The binder covers a mixed surface on a GRAM domain-containing protein from Eubacteriales: the edge of a strand, a neighbouring helical face, and the C-terminal tail.

Target sequence: MKDAFIASLFHEGVLGGAIYLQSDKVLYRTNKSQLERKYRNLEMPYYRIKRVETGWAFCFPTVTLVMKGGPSYKFIIFNRRRFLTRFQTLKHPPY

Starting nanobody (VHH): QVQLVESGGGLVQPGRSLRLSCAASGYTIGDFEVAWYRQAPGKQRELVASILGPDIINYADSVKGRFTISRDNGKNTVYLQMNSLKPEDTAVYYCNVRLSDYWGQGTQVTVSS

Backbone model:
């Protein structure tokens, strides 16, 4: 199963890319060369994610990943419901 | 401000039913896993039931077939229907949004003759 989502990161603008839900982490990738290398391949292990918030930027659905002891990462994710369902299943596997 | 409010607890006789409600404000819970936990005096908090979306539902073995978790996203509320109550179901029941670690204050359920 491919757990890939078109996603745009808020970091000095709105930068298009993709999120991949892996077994142990959320991975954001973009090919925008103007970003620092860190943000072109951003790894967010599930155990480092403290909280998830949802909202809207204009008419676009957003997801914010609040990290333990670190920055928050805000994304536009159009398929937000499917993303949240898969994220929660992967972070907290069913009992 | 995020608030979860449990209600519907009370004192009932064995074999009777109660319906608990968990109403959320300040946070839309429809896309998040919501769980009911319970804690009896002197015991550790235990999962009772959880719901994610319309069809990912889990129950503790001790309540299967007697309890039903459901949600009404229009009211931003999750329910726990508790049938065939037993004295061992006596506890404070809490609702929780697992991913964001929001908790209610709890509602007391006492099942006694």
């Amino acid at each position: 199963m491919k757990d890939a989502f078109i996603a745009s990161l808020f970091h000095e603008g709105v930068l298009g890319g993709a999120i991949y839900l892996q077994s142990d982490k959320v991975l954001y990738r973009t090919n925008k060369s103007q970003l620092e290398r860190k943000y072109r391949n951003l790894e967010m292990p599930y155990y480092r994610i403290k909280r998830v918030e949802t909202g809207w930027a204009f008419c676009f659905p957003t997801v914010t990943l609040v990290m333990k002891g670190g920055p928050s990462y805000k994304f536009i994710i159009f398929n937000r419901r499917r993303f949240l369902t898969r994220f929660q299943t992967l972070k907290h596997p069913p009992y | 401000q995020v608030q979860l409010v449990e209600s519907g607890g009370g004192l009932v006789q064995p074999g009777r039913s109660l319906r608990l409600s968990c109403a959320a404000s300040g946070y839309t819970i429809g896309d998040f896993e919501v769980a009911w936990y319970r804690q009896a005096p002197g015991k550790q908090r235990e999962l009772v039931a959880s719901i994610l979306g319309p069809d990912i539902i889990n129950y503790a073995d001790s309540v299967k077939g007697r309890f039903t978790i459901s949600r009404d996203n229009g009211k931003n509320t999750v329910y726990l229907q508790m049938n065939s109550l037993k004295p061992e179901d006596t506890a404070v029941y809490y609702c929780n949004v697992r991913l964001s670690d929001y908790w209610g204050q709890g509602t007391q359920v006492t099942v006694s003759s």

Residues are numbered sequentially along each chain, not by an antibody scheme. All structures and outcomes here are computed predictions, and no binding has been measured. Each mutant is made from, and compared with, the reference, meaning the best design so far.

## Mutant 1: E33→D

The binder's E33, in CDR1, hydrogen-bonds through its backbone to target Q88. For the E33→D variant, binding probably deteriorates sharply, and no reliable complex emerges. A backbone contact does not explain this, but the shorter side chain may hold its charge unfavourably close to the loop.

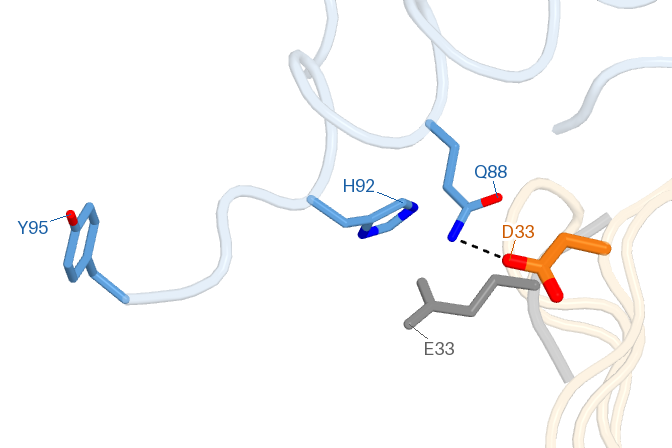
E33→D near target Q88, H92 and Y95, with the old side chain gray, the new one orange and target residues blue. Dashes in these pictures mark polar contacts in a single prediction; only those that persist from model to model count as bonds in the text.

## Mutant 2: N58→Q

In CDR2, N58 rests against the target's terminal Y95. N58→Q is a predicted gain for binding and becomes the reference. Q58 touches both P94 and Y95 and hydrogen-bonds to the Y95 backbone. The extra methylene seems to bring the amide within reach of the tail.

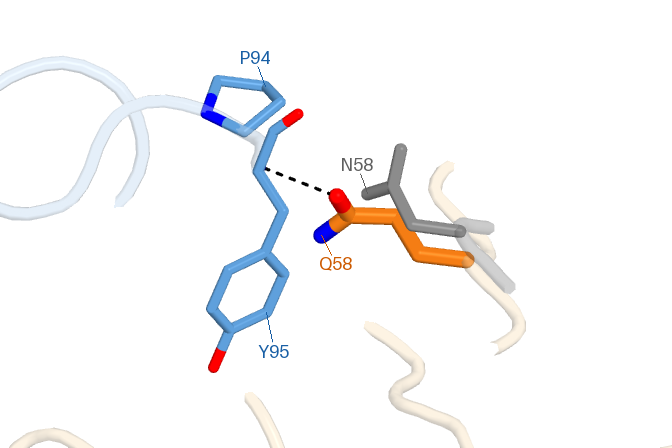
N58→Q beside target P94 and Y95.

## Mutant 3: D31→T, R98→H, S100→Y

In CDR1, D31 forms a salt bridge with target R81, touches L84 and bonds through its backbone to Q88. In CDR3, R98 lies against target H92 and Y95, hydrogen-bonding to the latter, while S100 touches R51 and bonds to the V52 backbone. With all three replacements, the complex is expected to be much less stable. It has no dependable geometry, and the effect cannot be assigned to any one change.

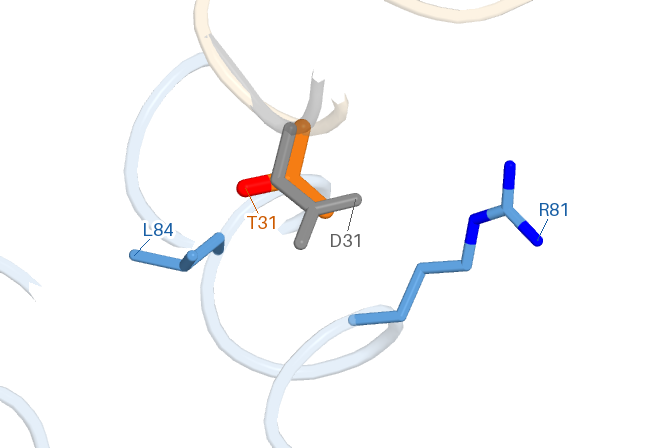
D31→T overlaid on the reference pose, with target R81 and L84.

## Mutant 4: D31→F

Here the binder's D31, the partner of target R81, is replaced alone. For the D31→F variant, binding probably improves, and it becomes the reference. F31 lies against target T54, R80, R81 and L84 and keeps the backbone bond to Q88. The binder's G30 backbone now bonds to R81, and its S50 meets Y95. Arginines have long aliphatic stems, and covering these and the leucine with a ring apparently outweighs an exposed salt bridge.

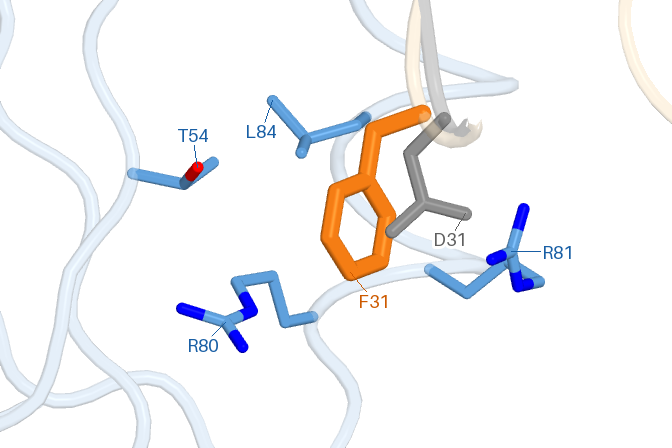
D31→F among target T54, R80, R81 and L84.

## Mutant 5: D101→E

The binder's D101, in CDR3, has no lasting contact with the target. D101→E is a large predicted loss for binding, leaving no credible docked arrangement. Contacts offer no explanation, though the aspartate may help shape its own loop.

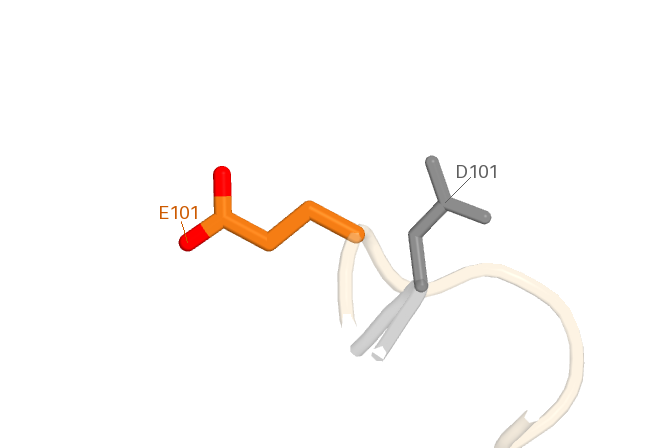
D101→E overlaid on the reference pose, with no target residue near enough to draw.

## Mutant 6: S50→T, L52→V, R98→K

In CDR2, S50 touches target Y95 and L52 touches Q88. The binder's R98 rests on H92 and Y95 and bonds to the P93 backbone. Assuming the binder acquires all three replacements, the modelled complex is far less stable, and its placement is uncertain. Added branching at 50, shorter reach at 52 or loss of the guanidinium at 98 could each contribute.

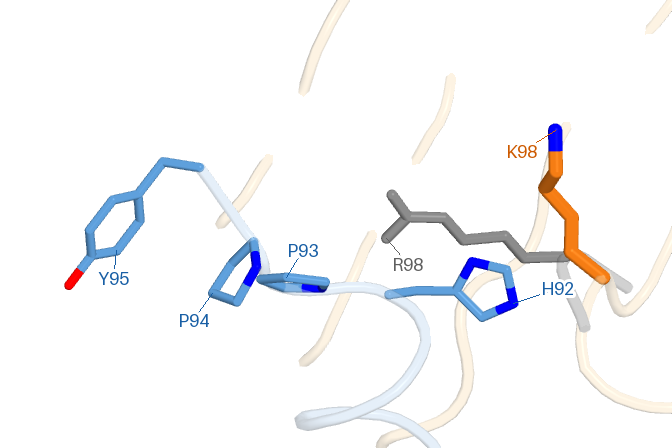
R98→K beside target H92, P93, P94 and Y95.

## Mutant 7: I57→T

The binder's I57, in CDR2, makes no steady contact with the target. For the I57→T variant, binding probably persists about unchanged, and the reference stays. T57 also remains clear of the target, which may be why a smaller, more polar branched residue is tolerated.

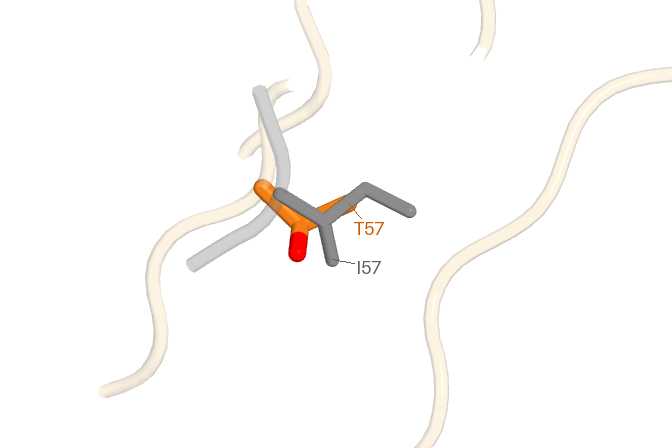
I57→T, with no target residue close enough to show.

## Mutant 8: Y59→W

Y59, also in CDR2, likewise lacks a regular partner on the target. Y59→W is predicted to be a severe loss for binding, with no trustworthy binding mode. The interface does not account for this; the larger indole might disturb the nanobody's own packing.

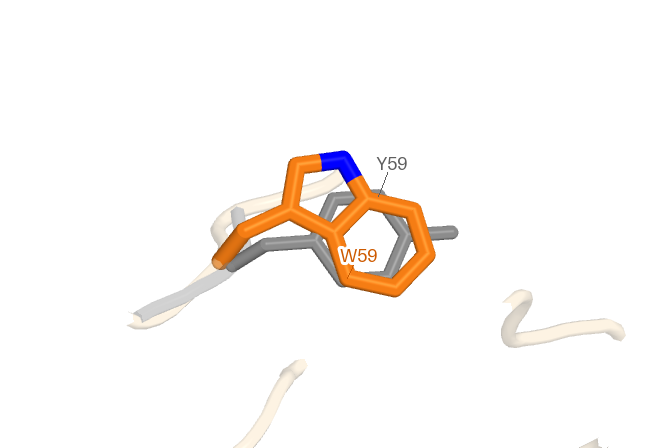
Y59→W overlaid on the reference pose, with no target residue in drawing range.

## Mutant 9: E33→Q, I57→T, L99→I

The binder's E33 bonds through its backbone to target Q88, I57 is out of contact, and L99 in CDR3 nestles against V52, F87, Q88 and K91. With these replacements, the complex is expected to be more stable, and all three enter the reference. Q33 keeps the backbone bond, T57 stays free, and I99 retains V52, F87 and K91 but leaves Q88. The binder's Y102 now reaches target R51. Since I57→T alone changes little, the benefit plausibly comes from neutralising position 33, reshaping 99, or both.

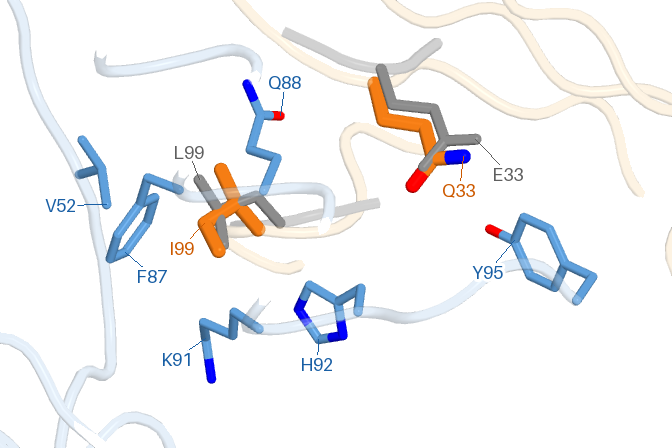
L99→I and E33→Q with target V52, F87, Q88, K91, H92 and Y95.

## Mutant 10: S50→G

The binder's S50 sits against target Y95. For the S50→G variant, binding probably deteriorates greatly. Glycine loses that contact, the binder's L52 moves from target Q88 to P94 and Y95, and Q33 settles against Q88. The small serine seems to supply support for the tyrosine that this rearrangement cannot replace.

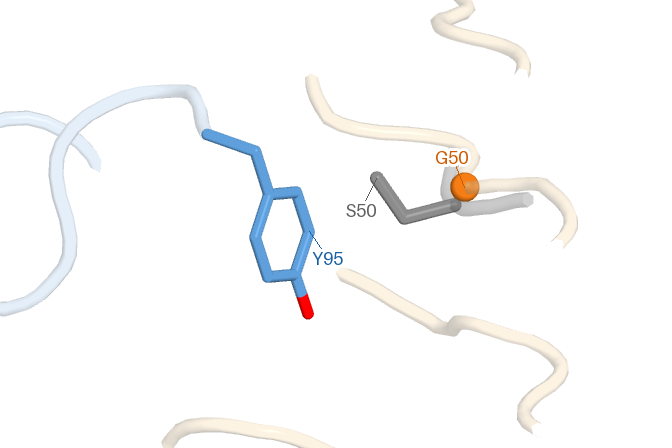
S50→G beside target Y95.

## Mutant 11: S100→G

The binder's S100 touches target R51 and hydrogen-bonds to the V52 backbone. S100→G is a major predicted loss for binding. G100 only grazes these residues, and the binder shifts. I99 gains a main-chain bond to target V52, but CDR1 gives up the bonds from Y27 to V52 and G30 to R81, along with F31's contact with T54. The hydroxyl probably holds the binder in register along the strand edge.

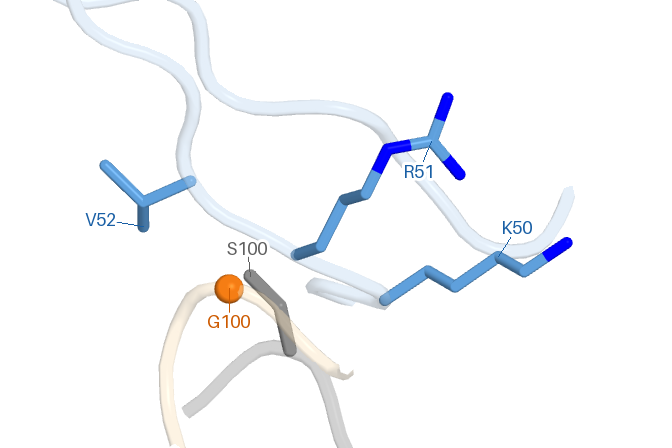
S100→G beside target K50, R51 and V52.

## Mutant 12: Y102→H

In CDR3, Y102 lies against target R51. Assuming the binder acquires Y102→H, the computed complex is much less stable. H102 loses R51, and the binder moves, shedding the same CDR1 contacts as with S100→G. New bonds from Q33 to target H92 and I99 to V52, and a contact from I56 to P94, do not compensate. The smaller imidazole is presumably a poorer partner for arginine.

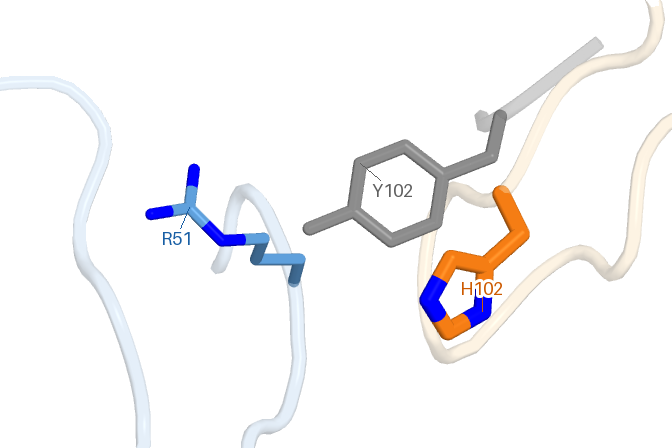
Y102→H beside target R51.

## Mutant 13: Q58→N

The binder's Q58 spans target P94 and Y95 and bonds to the Y95 backbone. For the Q58→N variant, which restores the starting residue, binding probably weakens drastically. N58 scarcely reaches Y95, and the hydrogen bond is gone. Together with the opposite replacement, this argues that the amide needs glutamine's length.

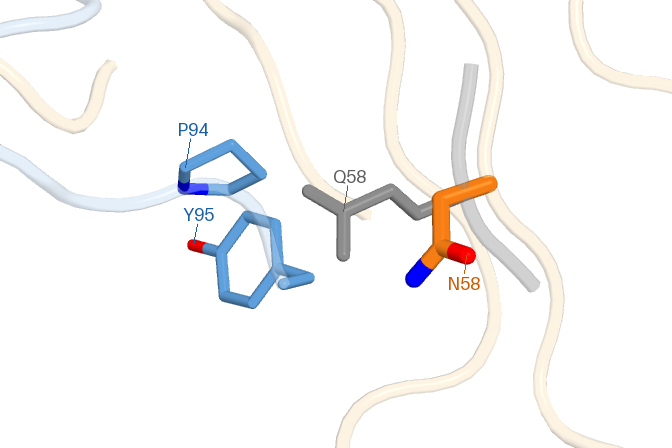
Q58→N beside target P94 and Y95.

## Mutant 14: F32→Y, Q58→M, I99→N

In CDR1, F32 fits against target V52, T54, L84 and Q88. The binder's Q58 holds the tail, and I99 meets V52, F87 and K91. The triple replacement is a heavy predicted loss for binding and yields no convincing complex. It adds polar groups at two largely hydrophobic sites and removes a hydrogen-bonding amide, but these effects cannot be separated.

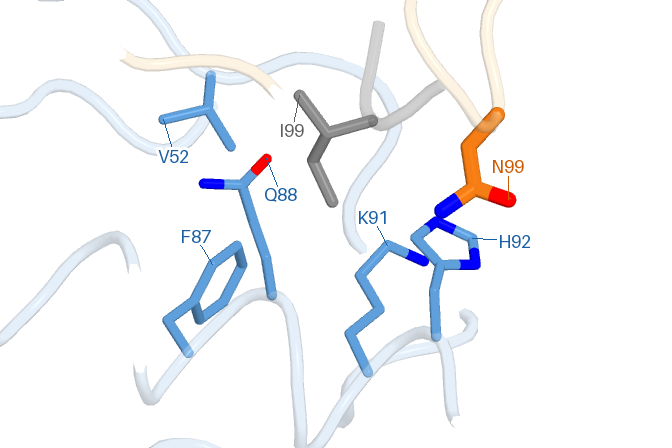
I99→N overlaid on the reference pose, with target V52, F87, Q88, K91 and H92.

## Mutant 15: F32→H

The binder's F32, lying between target V52 of the strand and L84 of the helix, is now replaced alone. With F32→H, the complex is expected to be far less stable, and no orientation can be trusted. A smaller, polar ring probably covers these aliphatic side chains poorly and is costly to bury.

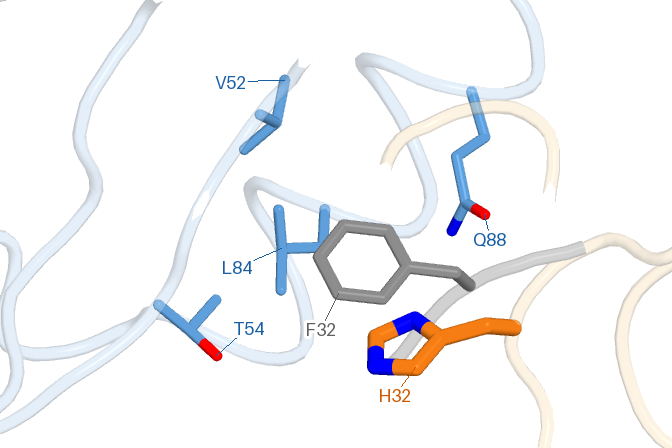
F32→H among target V52, T54, L84 and Q88.

## Mutant 16: G30→Y

In CDR1, G30 bonds through its backbone to target R81. For the G30→Y variant, binding probably deteriorates. Y30 both touches and hydrogen-bonds to R81, so contacts alone do not explain the decline. Glycine may permit a loop conformation that tyrosine strains.

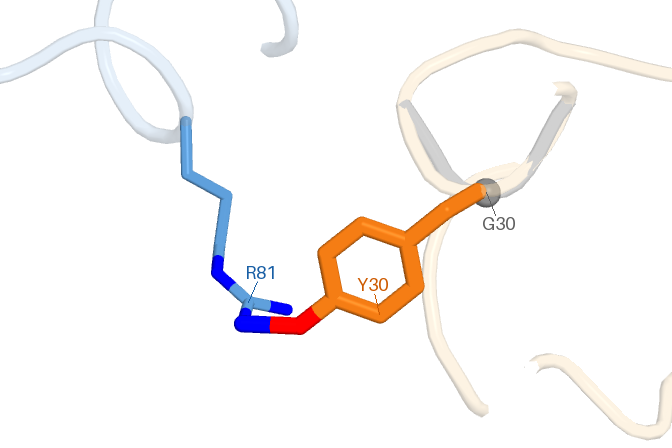
G30→Y beside target R81.

## Mutant 17: Y102→M

The binder's Y102 presents its ring to target R51. Y102→M is a large predicted loss for binding. Like histidine, methionine fails to keep that contact, suggesting that the arginine favours a broad aromatic face over a flexible hydrophobic chain.

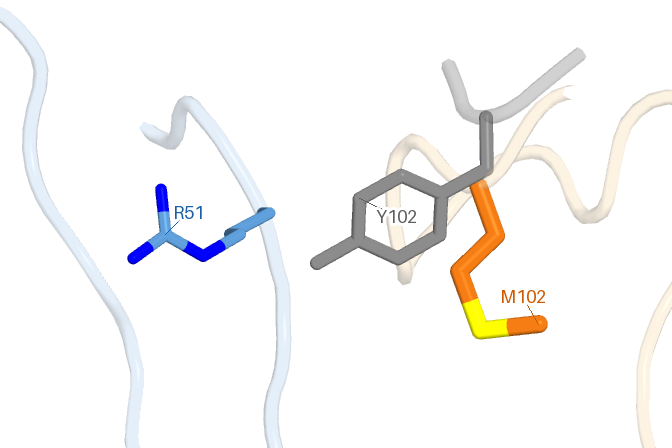
Y102→M beside target R51.

## What the target favours

The best design overall is mutant 9, carrying D31→F, E33→Q, I57→T, N58→Q and L99→I. It is predicted to bind far better than the start, with a confidently modelled interface.

Final sequence: QVQLVESGGGLVQPGRSLRLSCAASGYTIGFFQVAWYRQAPGKQRELVASILGPDITQYADSVKGRFTISRDNGKNTVYLQMNSLKPEDTAVYYCNVRISDYWGQGTQVTVSS

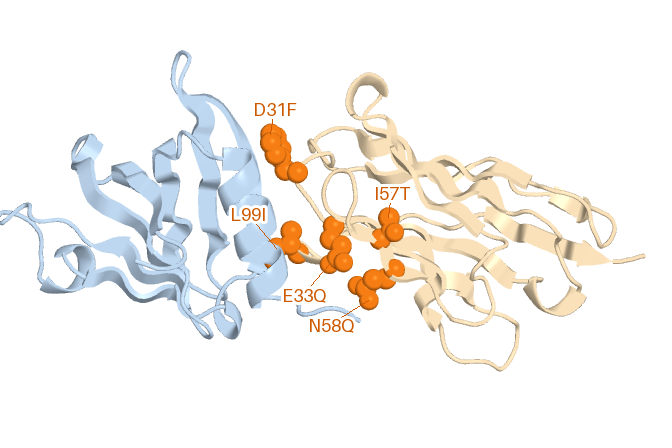
The final complex, with the target pale blue, the binder pale orange and side chains that differ from the start as orange spheres.

Across the target's helix and adjoining strand, the predictions favour hydrophobic cover: binder F31 over R80, R81 and L84, F32 over V52 and L84, and an aliphatic residue at 99 against V52, F87 and K91. At the strand edge, they favour hydroxyls on binder Y27 and S100 for the V52 backbone, with the Y102 ring against R51. The tail, especially Y95, is held by binder Y37, L47, S50 and R98, and by an amide at 58 long enough to reach its backbone.

The predictions disfavour histidine at binder position 32, aspartate at 33, asparagine at 58, glycine at 50 or 100, tyrosine at 30, and histidine or methionine at 102. Distance from the target is no guarantee of freedom: position 57 accepts threonine, but even conservative replacements at 59 and 101 are predicted to be costly.